The problem here was a split surface. On one side of this site the target shows acid: E26, D27 and D30 in a loop, with E18 and E77 on nearby helices. Right beside that lies grease: A22, L23, F69, V70 and L73. A binder has to answer the negative charge and cover the hydrophobic patch at once, and a side chain that suits one half may be wasted on the other.

The target was a glutaredoxin-like domain from Aliicoccus persicus, and the binder was an antibody Fv, with a heavy chain (HC) and a light chain (LC). Structures and binding verdicts alike were computed; nobody measured any of them. Residues are numbered sequentially along each chain.

Target, glutaredoxin-like domain: MKLNFYTRNNCMNCDDGEIQLALALEDYPDVIVEKIDIDTSDALLQKYMLEVPVVEHRGKVIQYGQIDFVTILEYVEKNI
Starting binder, HC then LC: VH: EVKLVESEGGLVQPGSSMKFSCTASGFTFSERRMAWVRQVPGKGLEWVANILGELGPPDYLDSLKSRFIISRDNAKNILYLQMSSLKSEDTATYYCARFIRRKGLDYWGQGTTLTVSS VL: DIVMTQSQKFMSTSVGDRVSVTCKASQNVYRFVAWYQQKPGQSPKALIYSISKRFSGVPDRFTGSGSGTDFTLTINNVQSEDLAYFCQQFFGLSSTFGGGTKLEIK

Predicted starting complex, target first:
């Protein structure tokens, strides 16, 4: 399983979201997280600038803005 | 099989420093959050500190933040607790424990005793 | 910090009895609750996780129940030892224990 984590620098919600994602994945070391800085692409900025941080799996947004580890953990348990 | 073995305890004077280690085996150490839990004689259990496997800052009981440092060596499978400016209230048995997100503390070491006395 | 309260510090009982140990959390901790047993002079031993699931090797005379903030450990067929039982919340990064409940066996 691979999750995309869309983020940017100087973003408190993004820093909090990264911690929450780490908490959700403590029991799932084989889950790969691709951390993607939206500031590296105009297309990503257009899509995610108002939503970061975003956790996404296979094109589906699992959660955005305020990430909580319970929501992410429940998704992973159900789909792994 | 999972094993957690704390280093030898000791008797120290107030104001002293001490460092405990915990050697882990039987699991992929670098993937697991580890914790220190202490117990004052005749009292309950108290969460001291924990540290994630690879990412994230360590977390501490607020009253201990300024004096205690948790760390780990993932190459050697060792968890550490550095304690400074020790006080008589730090007298306790200290346990190393493995954390599982869905379960809590599933394996505990046998404990190591710190006595802080003049 | 989330406070875990075990209101009964001591409980008198007899071998063979059924006892219930309670634990209350100061806020919703979801299923992130565990129970531990401690025998005199020994390290704690994991009993129950996720409210009601037994750790491997734990006898079925130990059962857990509850929801979000109110949790109960039920011990059937109490055995002859002074034993302490602790609840723990581990919601998020920090954790706290209840104060413990010690069984006093007549």
């Amino acid at each position: 399983m691979k999750l995309n984590f869309y983020t940017r620098n100087n973003c408190m919600n993004c820093d909090d979201g990264e911690i929450q994602l780490a908490l959700a994945l403590e029991d799932y070391p084989d889950v790969i997280v691709e951390k993607i800085d939206i500031d590296t692409s105009d297309a990503l900025l257009q899509k995610y600038m108002l939503e970061v941080p975003v956790v996404e799996h296979r094109g589906k947004v699992i959660q955005y803005g305020q990430i909580d580890f319970v929501t992410i953990l429940e998704y992973v348990e159900k789909n792994i | 099989e999972v094993k957690l073995v704390e280093s030898e305890g000791g008797l120290v004077q107030p104001g002293s420093s001490m460092k405990f280690s915990c050697t882990a085996s039987g699991f992929t150490f670098s993937e697991r959050r580890m914790a220190w839990v202490r117990q004052v004689p005749g009292k309950g259990l108290e969460w001291v500190a924990n540290i994630l496997g690879e990412l994230g800052p360590p977390d501490y009981l607020d009253s201990l933040k300024s004096r205690f440092i948790i760390s780990r060596d993932n190459a050697k499978n060792i968890l550490y607790l550095q304690m400074s400016s020790l006080k008589s209230e730090d007298t306790a048995t200290y346990y190393c424990a493995r954390f599982i997100r869905r379960k809590g503390l599933d394996y505990w070491g046998q404990g190591t005793t710190l006595t802080v006395s003049s | 910090d989330i406070v875990m309260t075990q209101s009964q510090k001591f409980m008198s009982t007899s071998v063979g009895d059924r006892v219930s140990v309670t634990c209350k959390a100061s806020q919703n901790v979801y299923r992130f609750v565990a129970w531990y047993q401690q025998k005199p002079g020994q390290s704690p031993k994991a009993l129950i996780y996720s409210i009601s699931k037994r750790f491997s090797g734990v006898p079925d005379r130990f059962t857990g129940s509850g929801s979000g903030t109110d949790f109960t450990l039920t011990i059937n067929n109490v055995q002859s030892e002074d034993l302490a039982y602790f609840c723990q919340q581990f919601f998020g990064l920090s954790s706290t224990f209840g104060g413990g409940t010690k069984l006093e066996i007549k």

In the starting model, three CDR-H1 and CDR-H3 arginines, HC R32, R33 and R102, formed salt bridges with the target's D27 or E26. HC R101 paired with E26 and also reached F69 and L73. On the light chain, R31 paired with the target's E77, while F32 and F91 covered the greasy patch. This was the first parent; each design below was compared with the parent of its moment.

## Design 1: HC 53, 100 and 102

The mutations were HC G53->N in CDR-H2, with I100->K and R102->K in CDR-H3. Once they were made, the predicted interaction with the target was strengthened, and this design became the parent. R102 had paired with the target's D27. K102 kept the backbone hydrogen bond to D27, but its charge now met E77, and it also contacted Y28. Position 100 stayed at the margin of D27, and position 53 touched nothing steadily. The new lysine contacts may have helped, but the three mutations were not separated.

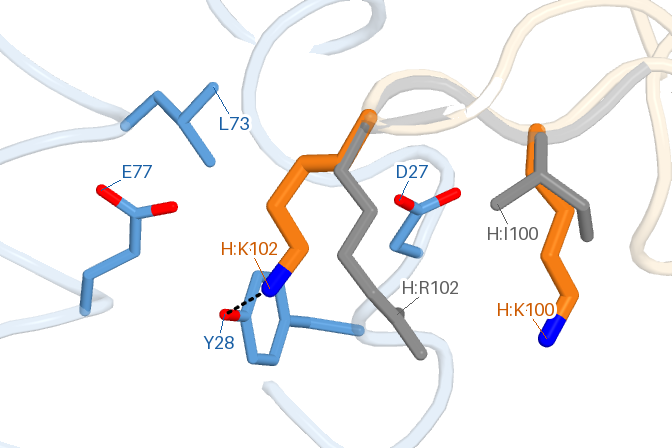
HC R102->K and I100->K near the target's D27, Y28, L73 and E77, with old side chains gray, new ones orange and target residues blue. Here and below, any dashes link polar atoms that lie close in one sampled model; the discussion ignores those that don't recur across predictions.

## Design 2: HC 31, LC 32 and 93

Next came HC E31->Q in CDR-H1, LC F32->Y in CDR-L1 and LC L93->V in CDR-L3. Tested together, they were predicted to come out behind the parent, which stayed in place. Q31 still sat against the target's P29, and V93 still covered L23. Y32 held F69 and V70 but lost L73. Elsewhere, HC K102 gave up its hydrogen bonds to D27 and Y28. A polar hydroxyl on a greasy patch could be part of the cost, though this design could not single it out.

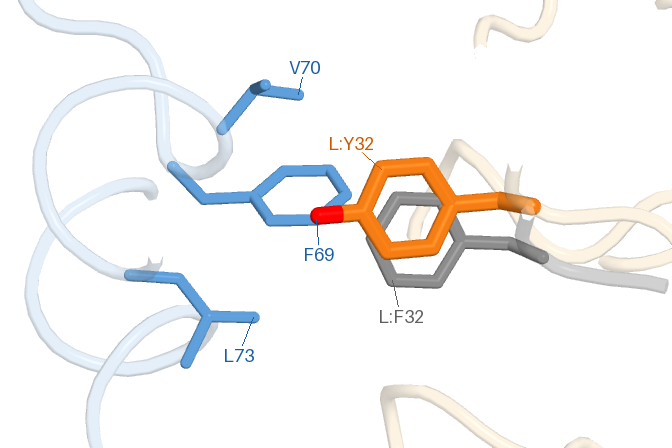
LC F32->Y beside the target's F69, V70 and L73.

## Design 3: HC 33

A single mutation this time: HC R33->D, in CDR-H1. The variant showed much reduced predicted binding, and the parent was kept. R33 had formed a salt bridge with the target's E26. Aspartate reverses the charge, so it would probably repel that glutamate instead of pairing with it. The model could not place D33 with any confidence, so its new surroundings should not be over-read.

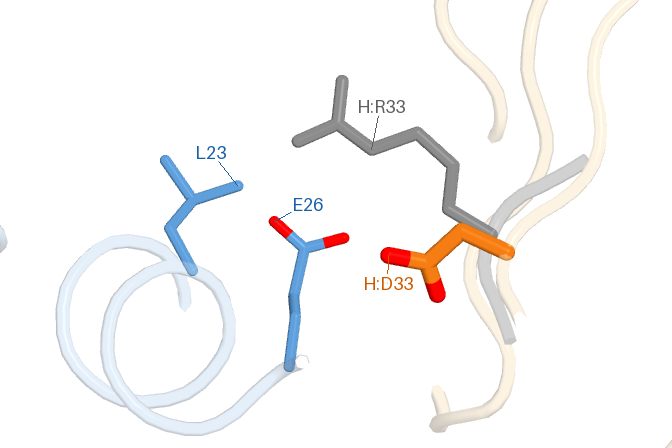
HC R33->D, laid onto the earlier design's pose, near the target's L23 and E26.

## Design 4: HC 57

Another single mutation, HC P57->V in CDR-H2. With it, the association of this binder with the target seemed to improve, by prediction, and V57 was carried forward in the new parent. Neither proline nor valine had a steady target contact. The one recorded change was at HC R101, which regained packing against the target's D27. The contacts do not really explain this gain.

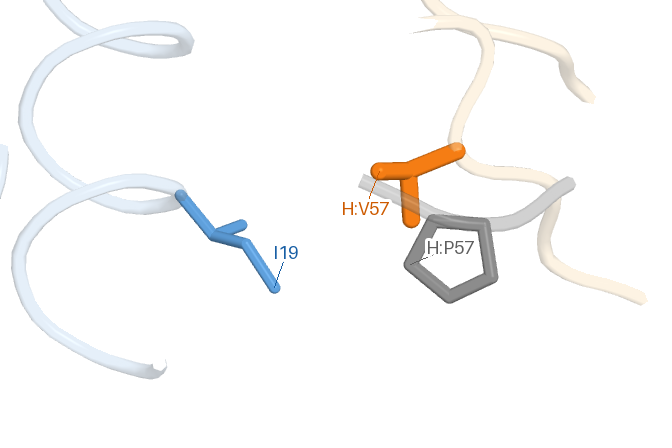
HC P57->V, with the target's I19 drawn nearby.

## Design 5: HC 54, LC 30 and 55

What was modeled here was HC E54->Y in CDR-H2, LC Y30->G in CDR-L1 and LC F55->A in CDR-L2. Together they appeared to leave predicted binding about unaffected, and the parent stayed. Y30 had leaned on the target's V70; glycine could not, but LC F91 took up contact with V70. Neither version of positions 54 and 55 touched the target steadily. HC K102 lost its contacts with Y28 and E77, so the level result is not obvious from the contacts.

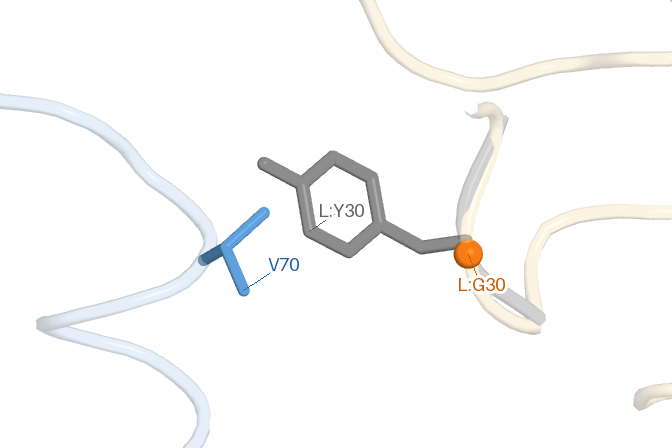
LC Y30->G beside the target's V70.

## Design 6: HC 100, LC 92 and 94

The mutations were HC K100->S in CDR-H3, with LC G92->N and S94->K in CDR-L3. In comparison to the parent, this binder showed a predicted loss of affinity and was not carried forward. S100 gained a hydrogen bond to the target's D27, where K100 had only grazed it. But HC R32 lost both its salt bridge with D27 and its hydrogen bond to the backbone of E26. Giving up a positive charge beside an acidic loop may have hurt, but the light-chain mutations came along too.

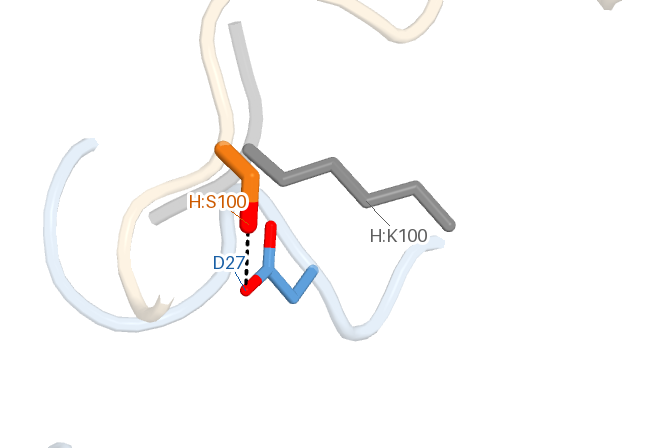
HC K100->S near the target's D27.

## Design 7: HC 55, LC 30 and 92

Here HC L55->F in CDR-H2 was joined by LC Y30->R in CDR-L1 and G92->Y in CDR-L3. Once these were made, the predicted interaction with the target was badly undermined, and the parent remained. Y92 did find the target's F69, an aromatic partner. Meanwhile F55 lost the light touch L55 had on E18 and A22, R30 kept only a faint hold near V70, and HC F99 came away from E26. Larger side chains may have disturbed the fit, though which one mattered is unknown.

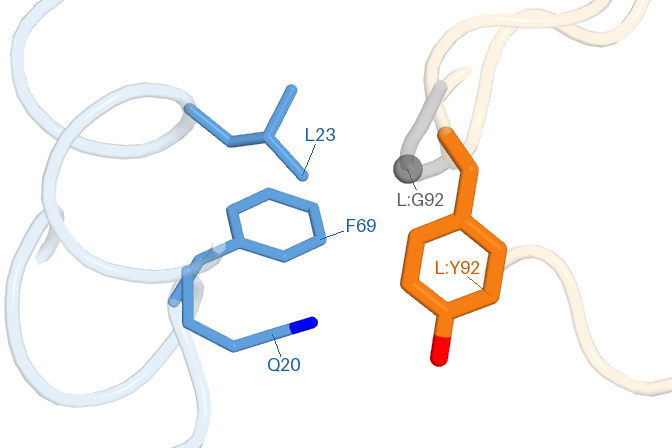
LC G92->Y near the target's Q20, L23 and F69.

## Design 8: HC 54

HC E54->Y returned, now alone. Tested this way, it was predicted to come out about level with the parent, which was retained. E54 had no steady contact. Y54 made a hydrogen bond to the target's E18 and packed against E18 and A22. That swaps a negative charge near a glutamate for a neutral aromatic ring, which looks sensible, yet the new contacts brought no clear predicted gain by themselves.

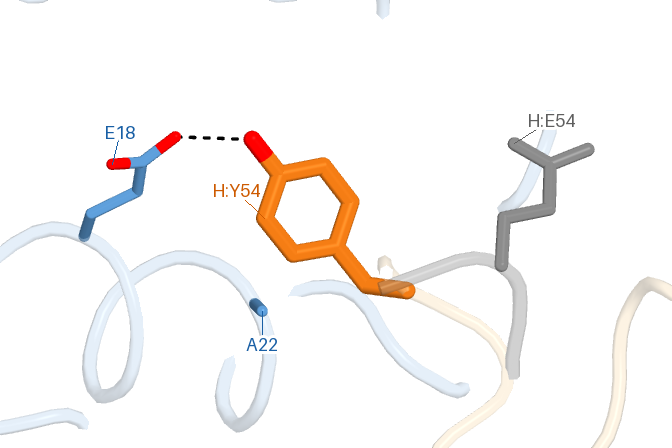
HC E54->Y beside the target's E18 and A22.

## Design 9: HC 99 and 102, LC 30

The mutations were HC F99->I and K102->R in CDR-H3, and LC Y30->A in CDR-L1. The variant showed far weaker predicted binding, and the parent stayed. I99 lost F99's packing against the target's E26. R102 kept the backbone hydrogen bond to D27, but its salt bridge moved from E77 back to D27, and its contacts with Y28 vanished. A30 left V70, which LC F91 picked up. Arginine keeps the positive charge, so charge alone does not account for the drop, and the mutations were not separated.

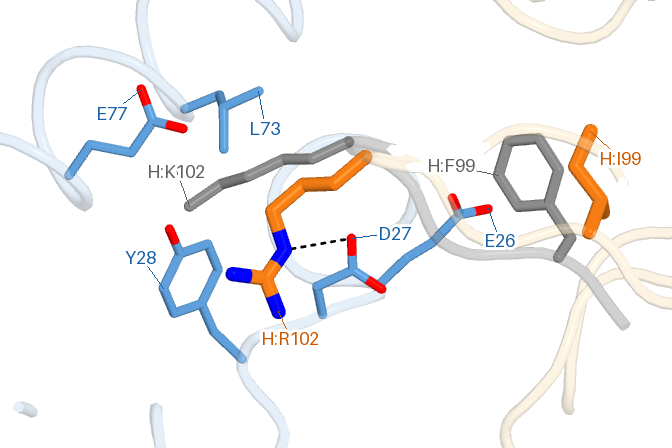
HC K102->R and F99->I near the target's E26, D27, Y28, L73 and E77.

## Design 10: HC 102, LC 30 and 92

Position 102 again, with HC K102->W, plus LC Y30->V and G92->K. With these mutations, the association of this binder with the target seemed to deteriorate severely, by prediction, and the parent was unchanged. W102 turned to the greasy side, packing on the target's L23, F69 and L73 and hydrogen-bonding to the backbone of L23. It gave up the contacts with D27, Y28 and E77, and HC R32 lost its own with E26 and D27. Tryptophan has no charge to offer the acids, which may be why the extra hydrophobic contact did not pay.

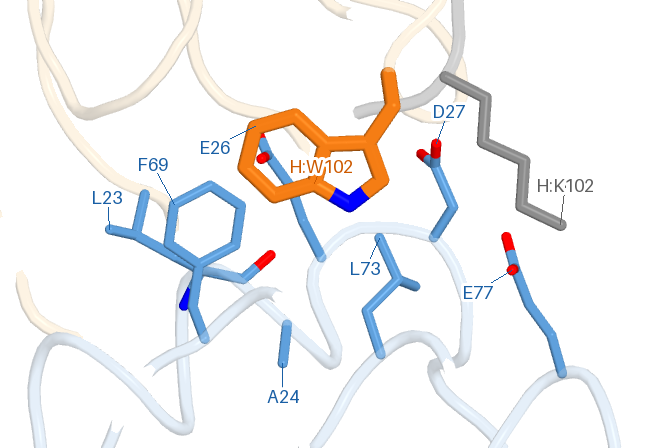
HC K102->W among the target's L23, A24, E26, D27, F69, L73 and E77.

## Design 11: LC 30

What was modeled in this case was LC Y30->G alone, and it appeared to leave predicted binding about where it was; the parent held. The tyrosine's packing on the target's V70 disappeared. LC F91 then packed on V70, and HC L55 settled against E18 and A22. Those gains may have offset the missing ring.

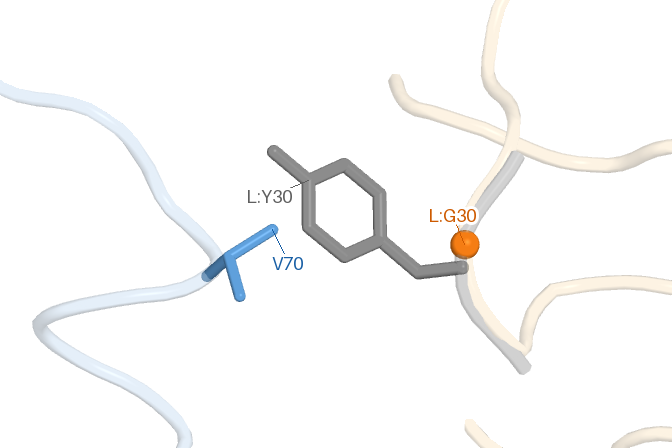
LC Y30->G beside the target's V70.

## Design 12: HC 54 and 58, LC 30

Two familiar mutations, HC E54->Y and LC Y30->G, were combined with HC P58->S in CDR-H2. In comparison to the parent, this binder showed a predicted gain in affinity, and it became the new parent. Y54 again reached the target's E18 and A22, and LC F91 again covered V70 after the tyrosine left. Position 58 had no steady contact before or after. Since Y54 and G30 were each about neutral alone, the gain may come from S58 or from the combination; the contacts do not decide it.

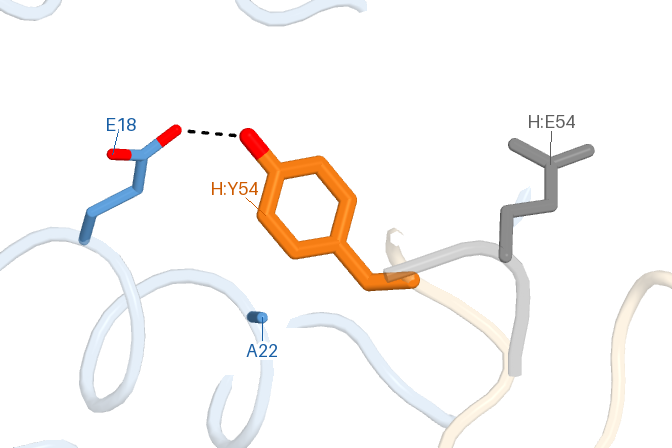
HC E54->Y beside the target's E18 and A22.

## Design 13: HC 33 and 100, LC 31

The mutations were HC R33->T in CDR-H1, HC K100->H in CDR-H3 and LC R31->V in CDR-L1. Once they were made, the predicted interaction with the target was heavily undermined, and the parent stayed. T33 kept a hydrogen bond to the target's E26 but no salt bridge. H100 gained contact with D27, while V31 lost its pairing with E77 outright. Removing two arginines that faced glutamates probably cost charge pairing, although the shares cannot be divided.

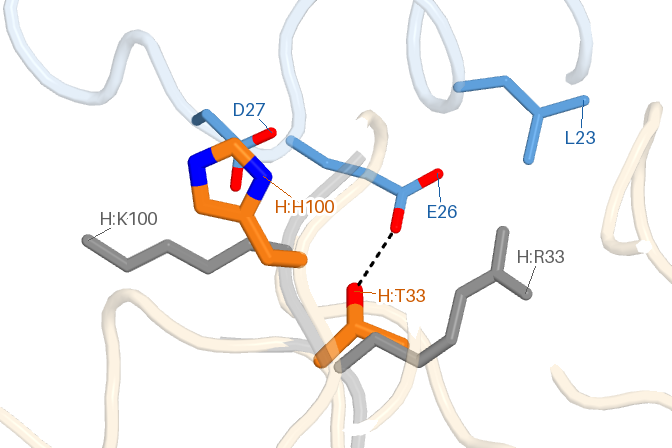
HC R33->T and K100->H near the target's L23, E26 and D27.

## Design 14: LC 32

LC F32->Y came back, by itself. Tested alone, it was predicted to come out behind the parent, which was kept. Y32 still packed on the target's F69 and L73 but lost V70, and HC K102 loosened its hold on D27 and Y28. With no other mutation present, the drop belongs to this one hydroxyl, probably because it is polar in greasy surroundings.

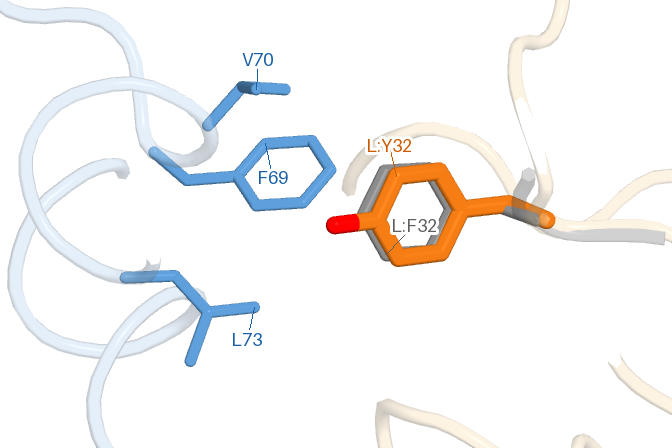
LC F32->Y beside the target's F69, V70 and L73.

## Design 15: HC 54 and 100, LC 92

This design carried HC Y54->D in CDR-H2, HC K100->S in CDR-H3 and LC G92->S in CDR-L3. The variant showed reduced predicted binding, and the parent stayed. D54 lost everything Y54 had made with the target's E18 and A22; an acid near a glutamate is a poor prospect. S100 hydrogen-bonded to D27, but HC R32 again lost its contacts with E26 and D27. The three effects remain tangled.

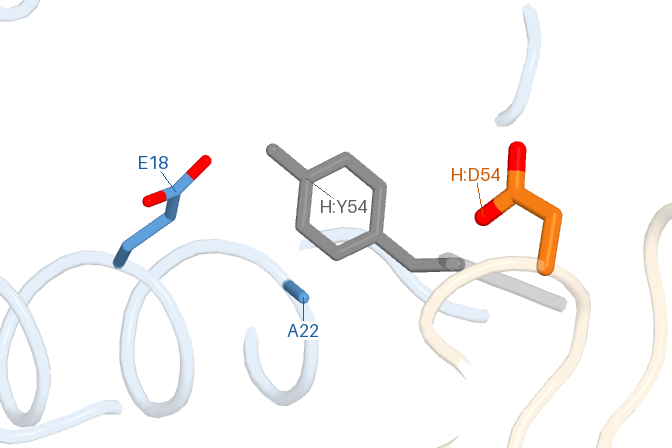
HC Y54->D near the target's E18 and A22.

## Design 16: HC 31, 33 and 55

The mutations were HC E31->W and R33->Y in CDR-H1, and L55->N in CDR-H2. With them, the association of this binder with the target seemed to deteriorate sharply, by prediction, and the parent was retained. E31 had rested on the target's P29, R33 had paired with E26, and L55 had brushed E18. None of the replacements could be placed reliably. Losing the arginine's charge opposite E26 is a likely contributor, but not an isolated one.

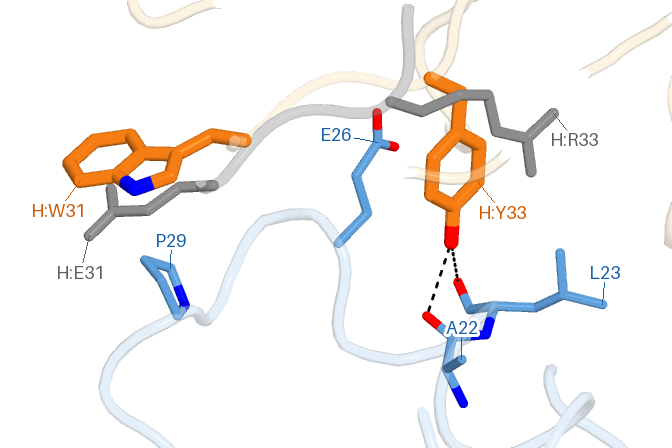
HC R33->Y and E31->W near the target's A22, L23, E26 and P29.

## Where it ended

The best design overall was Design 12, predicted to bind far better than the starting antibody.

Final binder, HC then LC: VH: EVKLVESEGGLVQPGSSMKFSCTASGFTFSERRMAWVRQVPGKGLEWVANILNYLGVSDYLDSLKSRFIISRDNAKNILYLQMSSLKSEDTATYYCARFKRKKGLDYWGQGTTLTVSS VL: DIVMTQSQKFMSTSVGDRVSVTCKASQNVGRFVAWYQQKPGQSPKALIYSISKRFSGVPDRFTGSGSGTDFTLTINNVQSEDLAYFCQQFFGLSSTFGGGTKLEIK

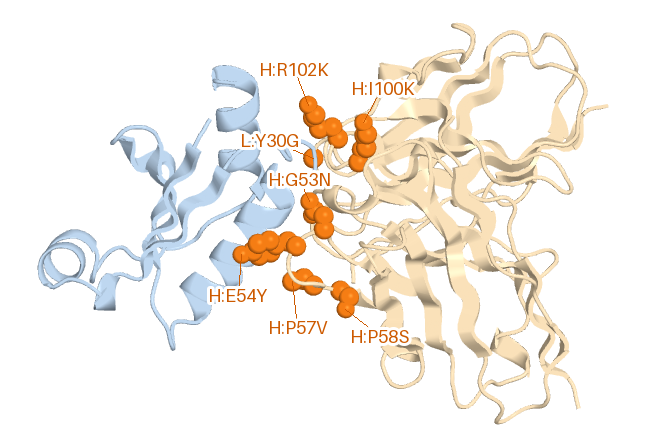
The whole final complex, with the target pale blue, the binder pale orange and the side chains that differ from the start shown as orange spheres.

## What this target wants from a binder

The predictions favor positive charge facing the acidic loop. HC R33, opposite the target's E26, is the clearest case: aspartate alone was heavily penalized, and threonine and tyrosine both appeared in designs that fell far behind. HC R32 and R101 also engage E26 and D27 in the final model, but neither was ever varied. LC R31 pairs with E77, and its one replacement, valine, sat in a poor combination.

At HC 102, lysine is the favored choice, reaching E77 and Y28 while its backbone holds D27. Arginine and tryptophan did badly there, though always in company. At HC 100, lysine also looks safer than serine or histidine, with the same caveat.

The greasy patch of F69, V70 and L73 wants a purely hydrophobic aromatic at LC 32: phenylalanine was favored over tyrosine even when nothing else changed. LC F91 supports it. LC 30 asks for little, since glycine matched tyrosine. HC Y54 adds contact with E18 and A22, but was only neutral alone.

HC V57 helped by itself without touching the target, a reminder that contacts do not explain everything. Above all, the predictions advise against putting acid opposite E26, adding polarity over the greasy patch, or trading the lysine at HC 102 for hydrophobic bulk. More tentatively, they favor leaving LC G92 small, since every replacement there came in a design that lost ground.